Edits to a minibinder against Cellulomonas SsgA

A lone histidine sits among the strand residues of the site studied here on SsgA, a sporulation and cell division protein from Cellulomonas. The site also holds several valines, a leucine, and loops carrying charged side chains. All structures and binding effects below were predicted computationally, and none was measured.

Target sequence: MSETGATPVLTSADCVLVRTSATVATTVHREGAHLVVHFLQPGGVTRWMWPCEVVAAALRHPGTVSGDDAVHVVADPDTADLVVTLDGAEGSVLLAVPGDAVRTALSR

Starting binder, 82 residues: MSEASFERFLKELEEAWEEEKKGGDPYERILQIIDEKFREIASKDPDELYEWIFAVFRAAKNGNPYMRYVVRYVFIFLRRRQ

The starting binder met the target through helices 3 and 4. Its Tyr50, Phe54, Phe57 and Phe75 lay against largely nonpolar target surface, while its Asp47, Arg72 and Arg79 formed salt bridges. Each trial edited the binder and was compared with the reference, meaning the best design up to that point, initially the starting binder.

Trial 1. When alanine in place of Lys61, arginine in place of Phe75 and histidine in place of Gln82 were modeled together, the complex was destabilized. The variant could not be placed reliably, so its contacts were unknown. In the reference, Phe75 on helix 4 had covered target Val74 through Pro77 and Val83, and a charge may have suited that partly nonpolar patch poorly, although no edit was isolated.

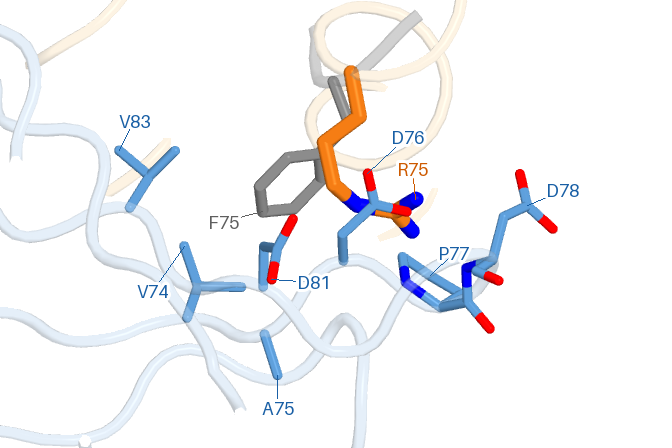
Arginine in place of Phe75 near target Val74, Asp76 and Val83, overlaid on the earlier pose, with the old side chain gray, the new one orange and target residues blue. Only one of the repeated predictions is pictured each time, with dashes for its possible hydrogen bonds; the text follows the consensus of the predictions, so the two can differ.

Trial 2. Swapping in valine in place of Ala59 and leucine in place of Phe75 gave a far stronger predicted binder. Leu75 kept target Val74, Asp76 and Val83 but no longer reached Ala75 or Pro77. On helix 3, binder Phe57 gained target His72 and binder Ala60 gained target Val65. Position 59 made no lasting contact in either form. A smaller side chain at 75 may have let the helices settle better, though Val59 could have acted indirectly. Both edits entered the reference.

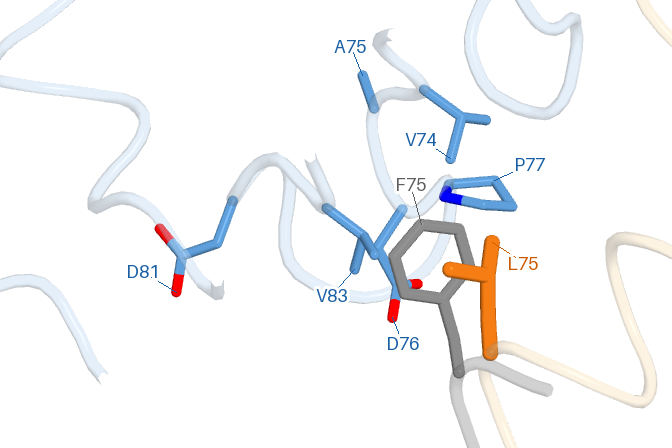
Leucine in place of Phe75, with target Val74, Asp76, Pro77 and Val83.

Trial 3. Predicted affinity with phenylalanine in place of both Lys61 and Leu75 was greatly reduced. Phe61, on helix 3, lay against target Val65, Gly67 and His72 but could not make the lysine's hydrogen bond to the backbone of target Asp68. Phe75 left target Val74 for Asp81 and Leu82, and the binder changed position. The added bulk may have disturbed the fit.

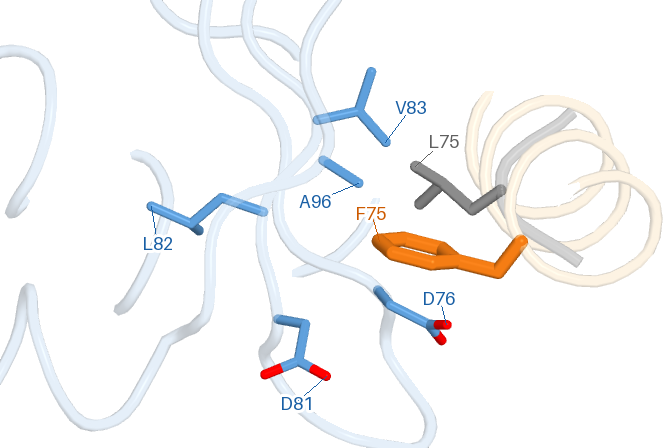
Phenylalanine in place of Leu75 near target Asp76, Asp81, Leu82 and Val83, with the old binder overlaid on the new pose.

Trial 4. Provided proline stood in place of Glu28 and methionine in place of Phe54, the binder's hold was predicted to tighten. Position 28, on helix 2, stayed clear of the target. Met54, on helix 3, met the same target strand residues as the ring had: Thr85, Ser92, Val93 and Leu94. Binder Arg58 also gained packing against target His72. Flexible methionine may have followed the strands more closely, but the edits were not separated. Both were carried forward.

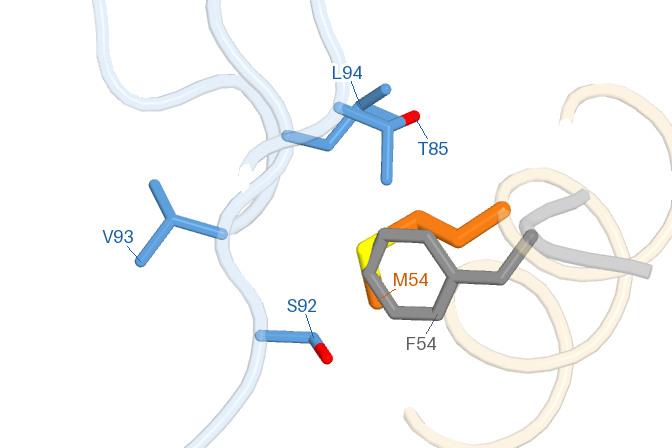
Methionine in place of Phe54, with target Thr85, Ser92, Val93 and Leu94.

Trial 5. Bearing alanine in place of Arg58 and asparagine in place of Lys61, the binder was predicted to bind far less strongly. Arg58, on helix 3, had rested on target His72, formed a salt bridge with Asp87 and hydrogen-bonded to Ser92, whereas alanine only grazed His72. Asn61 traded the lysine's contacts for a hydrogen bond to the backbone of target Val65. The shorter side chains probably left this polar region poorly engaged.

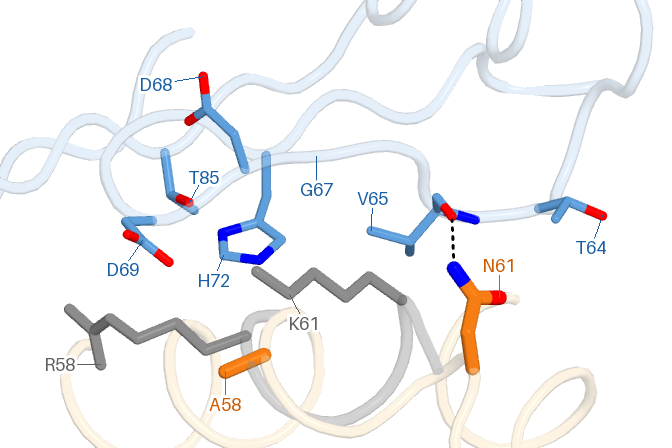
Asparagine in place of Lys61 and alanine in place of Arg58, with target Val65, Gly67, Asp68 and His72.

Trial 6. The variant with lysine in place of Met54 and tyrosine in place of Arg58 was judged far worse in predicted binding. Lys54 hydrogen-bonded to target Ser92 but gave up the methionine's packing. Tyr58 scarcely reached target His72 and lost the bonds to Asp87 and Ser92. Charge had thus been added at a mostly nonpolar patch and removed beside an acid, and either change could have been costly.

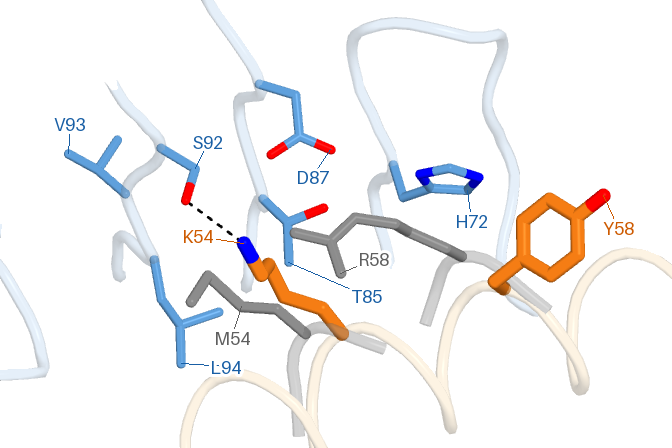
Lysine in place of Met54 and tyrosine in place of Arg58, with target His72, Asp87, Ser92 and Leu94.

Trial 7. When tyrosine in place of Arg58, lysine in place of Leu75 and phenylalanine in place of Leu78 were modeled, the complex was strongly destabilized. No dependable binding arrangement emerged. Leu78, on helix 4, had only brushed target Val18, Val83 and Leu94. The likely liabilities were a missing partner for target Asp87 and a charge beside target Val74 and Val83.

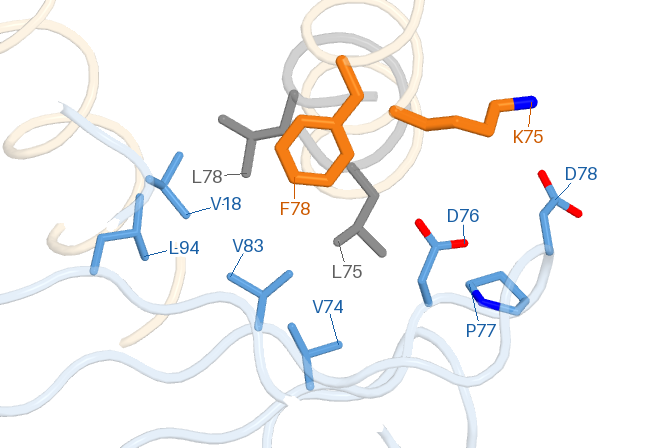
Lysine in place of Leu75 and phenylalanine in place of Leu78, overlaid on the earlier pose near target Val18, Val74, Val83 and Leu94.

Trial 8. Swapping in lysine in place of Ile53 and methionine in place of Lys61 left a much weaker predicted binder. Its position on the target was uncertain. Ile53, on helix 3, had lain at the fringe of target Leu94, an unpromising neighbor for a charge. Methionine could not have reproduced the lysine's hydrogen bonds to target Asp68 and His72, but the cause remained unresolved.

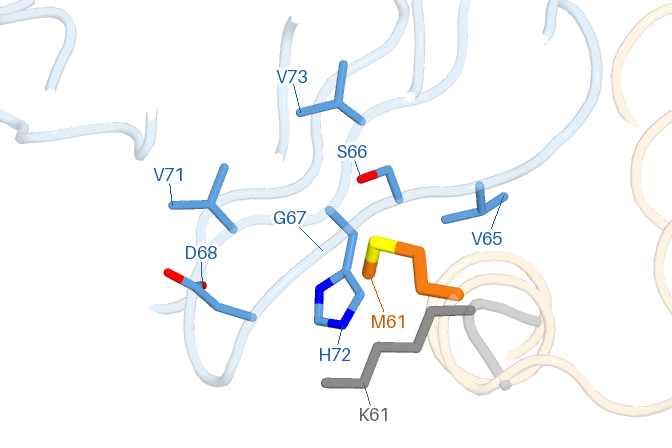
Methionine in place of Lys61, overlaid on the earlier pose near target Val65, Gly67, Asp68 and His72.

Trial 9. Predicted affinity with tyrosine in place of Arg58 and lysine in place of Leu75 was sharply reduced. Tyr58 engaged target Ser92 but not Asp87 or His72. Lys75 formed a salt bridge with target Asp76 while abandoning Val74 and Val83, and the binder shifted. The new ion pair apparently did not repay these losses. The decline in trial 7 therefore had not required Phe78.

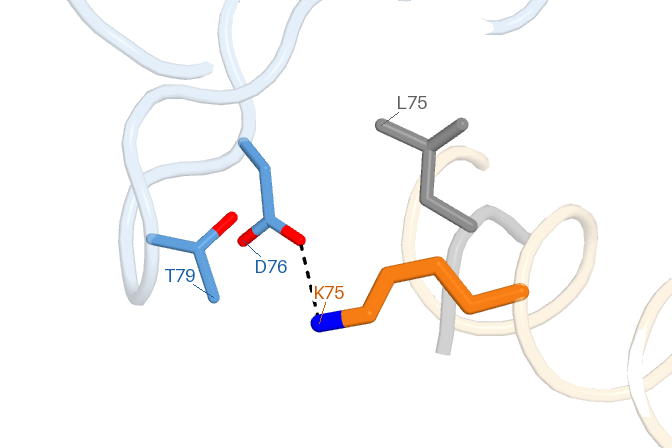
Lysine in place of Leu75 near target Asp76 and Thr79, with the old binder overlaid on the new pose.

Trial 10. Provided valine stood in place of Tyr50 and asparagine in place of Arg58, the modeled hold loosened. Tyr50, on helix 3, had rested on target Val18 and Arg19, whereas the shorter valine touched Leu94 instead. Asn58 retained target His72 but lost Asp87 and Ser92. Reach may have mattered at both positions, and charge at 58.

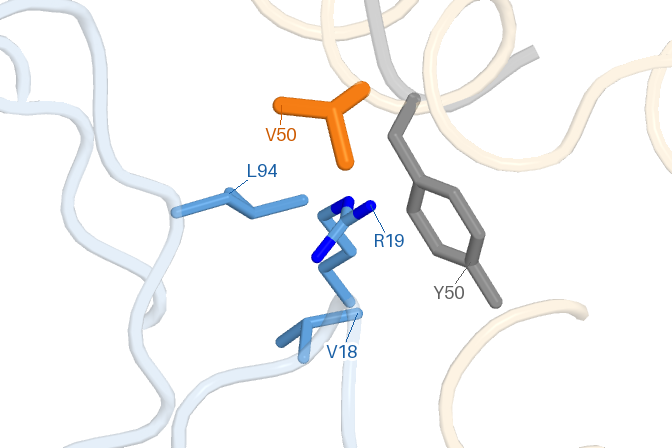
Valine in place of Tyr50, with target Val18, Arg19 and Leu94.

Trial 11. Bearing isoleucine in place of Val71 and aspartate in place of Leu78, both on helix 4, the binder was expected to bind much less strongly. The model gave no trustworthy placement. Val71 had contacted target Val65, and isoleucine was only modestly larger. Aspartate, costly to shield from water beside target Val18, Val83 and Leu94, seemed the likelier cause, though it was not tested alone.

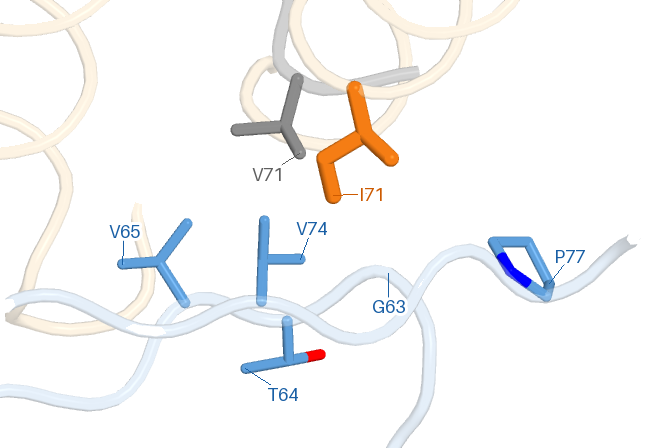
Isoleucine in place of Val71, overlaid on the earlier pose near target Gly63, Val65 and Val74.

Trial 12. The variant with glutamate in place of Pro46 and isoleucine in place of Phe57, both on helix 3, was judged better in predicted binding. Position 46 had no persistent target contact before or after. Ile57 kept target Val65 but gave up Val74, Val83 and Leu94, and binder Lys61 lost its hydrogen bond to target His72. The contacts did not explain the gain. Both edits joined the reference.

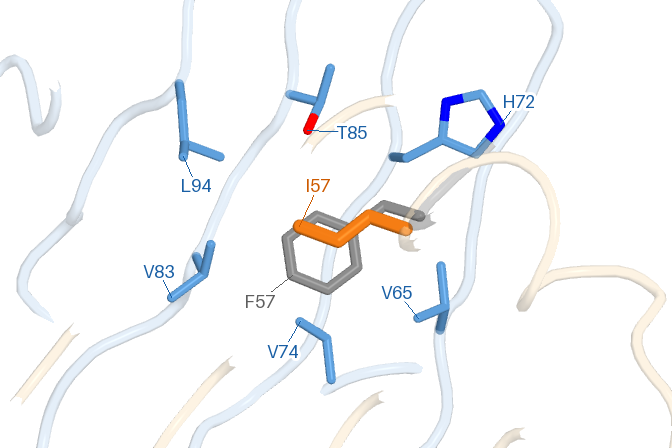
Isoleucine in place of Phe57, with target Val65, Val74, Val83 and Leu94.

Trial 13. When phenylalanine in place of Tyr27 and proline in place of Leu75 were modeled, the complex was greatly destabilized. Position 27, on helix 2, remained outside the interface. Pro75 kept target Asp76 and Val83 and added Val74, so lost contact there was not the explanation. Proline lacks the backbone hydrogen needed within a helix and may have distorted helix 4.

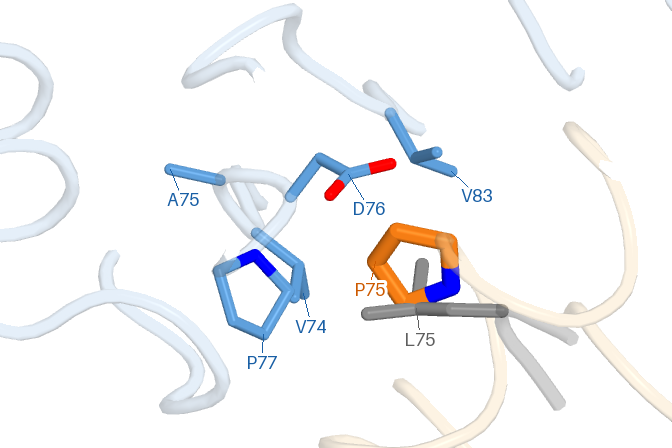
Proline in place of Leu75, with target Val74, Asp76 and Val83.

Trial 14. Swapping in alanine in place of Lys61, proline in place of Arg68 and alanine in place of Tyr73 produced a stronger predicted binder. Ala61 rested on target Val65, whereas the lysine had lain against Gly67 and His72. On helix 4, Pro68 came lightly against target Gly63 and Thr64, and position 73 stayed away from the target. No edit could be credited alone, but lysine at 61 was evidently dispensable here, which suggested that the other edits had driven the loss in trial 1. All three were carried forward.

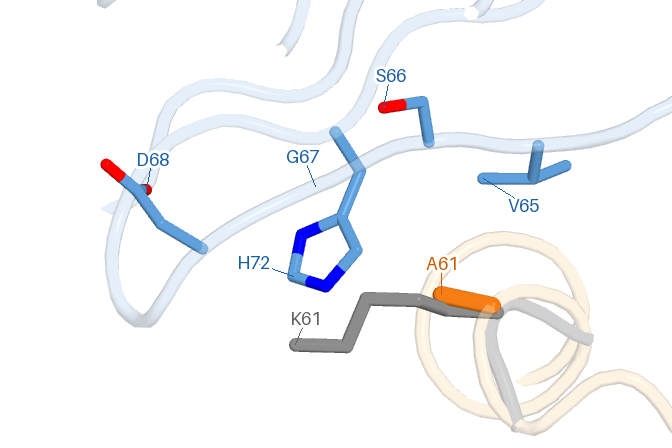
Alanine in place of Lys61, with target Val65, Gly67 and His72.

Trial 15. Predicted affinity with tyrosine in place of Arg58 and asparagine in place of Arg79 was reduced. Tyr58 kept target His72 without the bonds to Asp87 and Ser92. On helix 4, Asn79 hydrogen-bonded to target Asp76, whereas arginine had formed salt bridges with both Asp76 and Asp78. Neutral side chains presumably complemented these acids less well.

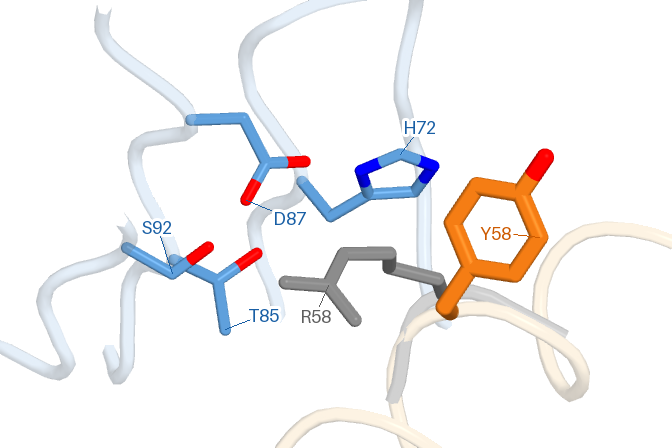
Tyrosine in place of Arg58, with target His72, Asp87 and Ser92.

Trial 16. Provided threonine stood in place of Asp47 and lysine in place of Arg58, the predicted hold stayed about the same. Thr47, on helix 3, replaced the salt bridge to target Arg19 with a hydrogen bond and packing. Lys58 lost target Ser92 but preserved the His72 contact and the Asp87 salt bridge, suggesting that positive charge mattered more than arginine itself. Neither edit was kept.

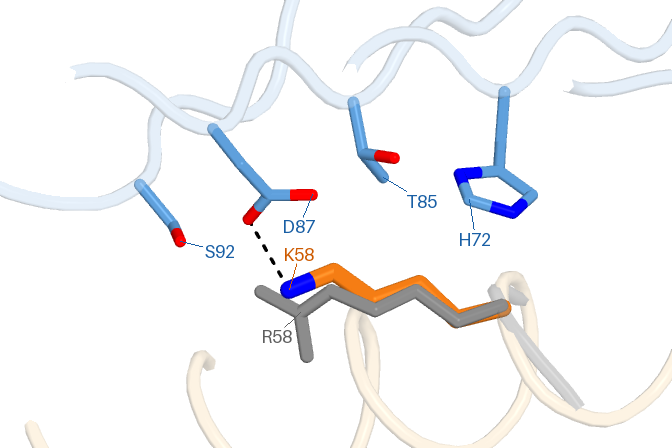
Lysine in place of Arg58, with target His72, Asp87 and Ser92.

The best design was that of trial 14, with a confidently modeled interface and far better predicted binding than the start. It carried the edits to Pro28, Glu46, Met54, Ile57, Val59, Ala61, Pro68, Ala73 and Leu75.

Final binder: MSEASFERFLKELEEAWEEEKKGGDPYPRILQIIDEKFREIASKDEDELYEWIMAVIRVAANGNPYMPYVVRAVLIFLRRRQ

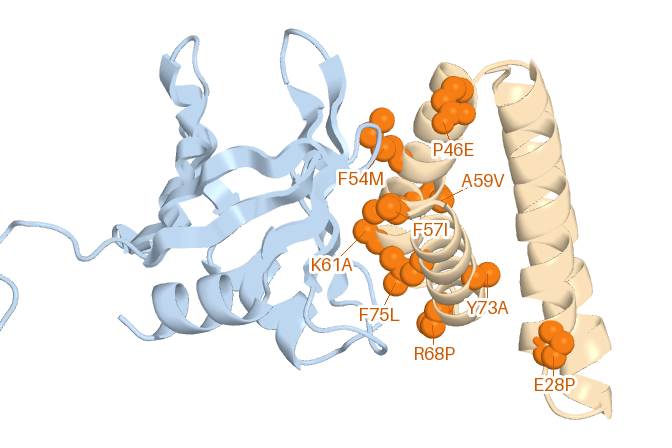
The whole final complex, with the target pale blue, the binder pale orange and side chains that differ from the start as orange spheres.

Although edits were always tested in combination, the predictions favored moderately sized nonpolar side chains at the center of the interface. These were methionine at binder position 54 against target Thr85 and Ser92 through Leu94, leucine at 75 against target Val83, and Ile57, Ala60, Ala61 and Val71 around target Val65. Binder Tyr50 and Leu78 covered target Leu94.

Around that center, the predictions favored a long, positive side chain at binder position 58, lying on target His72 and pairing with Asp87. The binder's Arg72 and Arg79 served the acidic target loop from Asp76 to Asp78, and its position 47 accepted aspartate or threonine opposite target Arg19. The features to avoid, all found in variants with weaker predicted binding, were charge at binder positions 53, 54, 75 or 78, proline or a return to phenylalanine at 75, a short side chain at 50, and neutral residues at 58 or 79.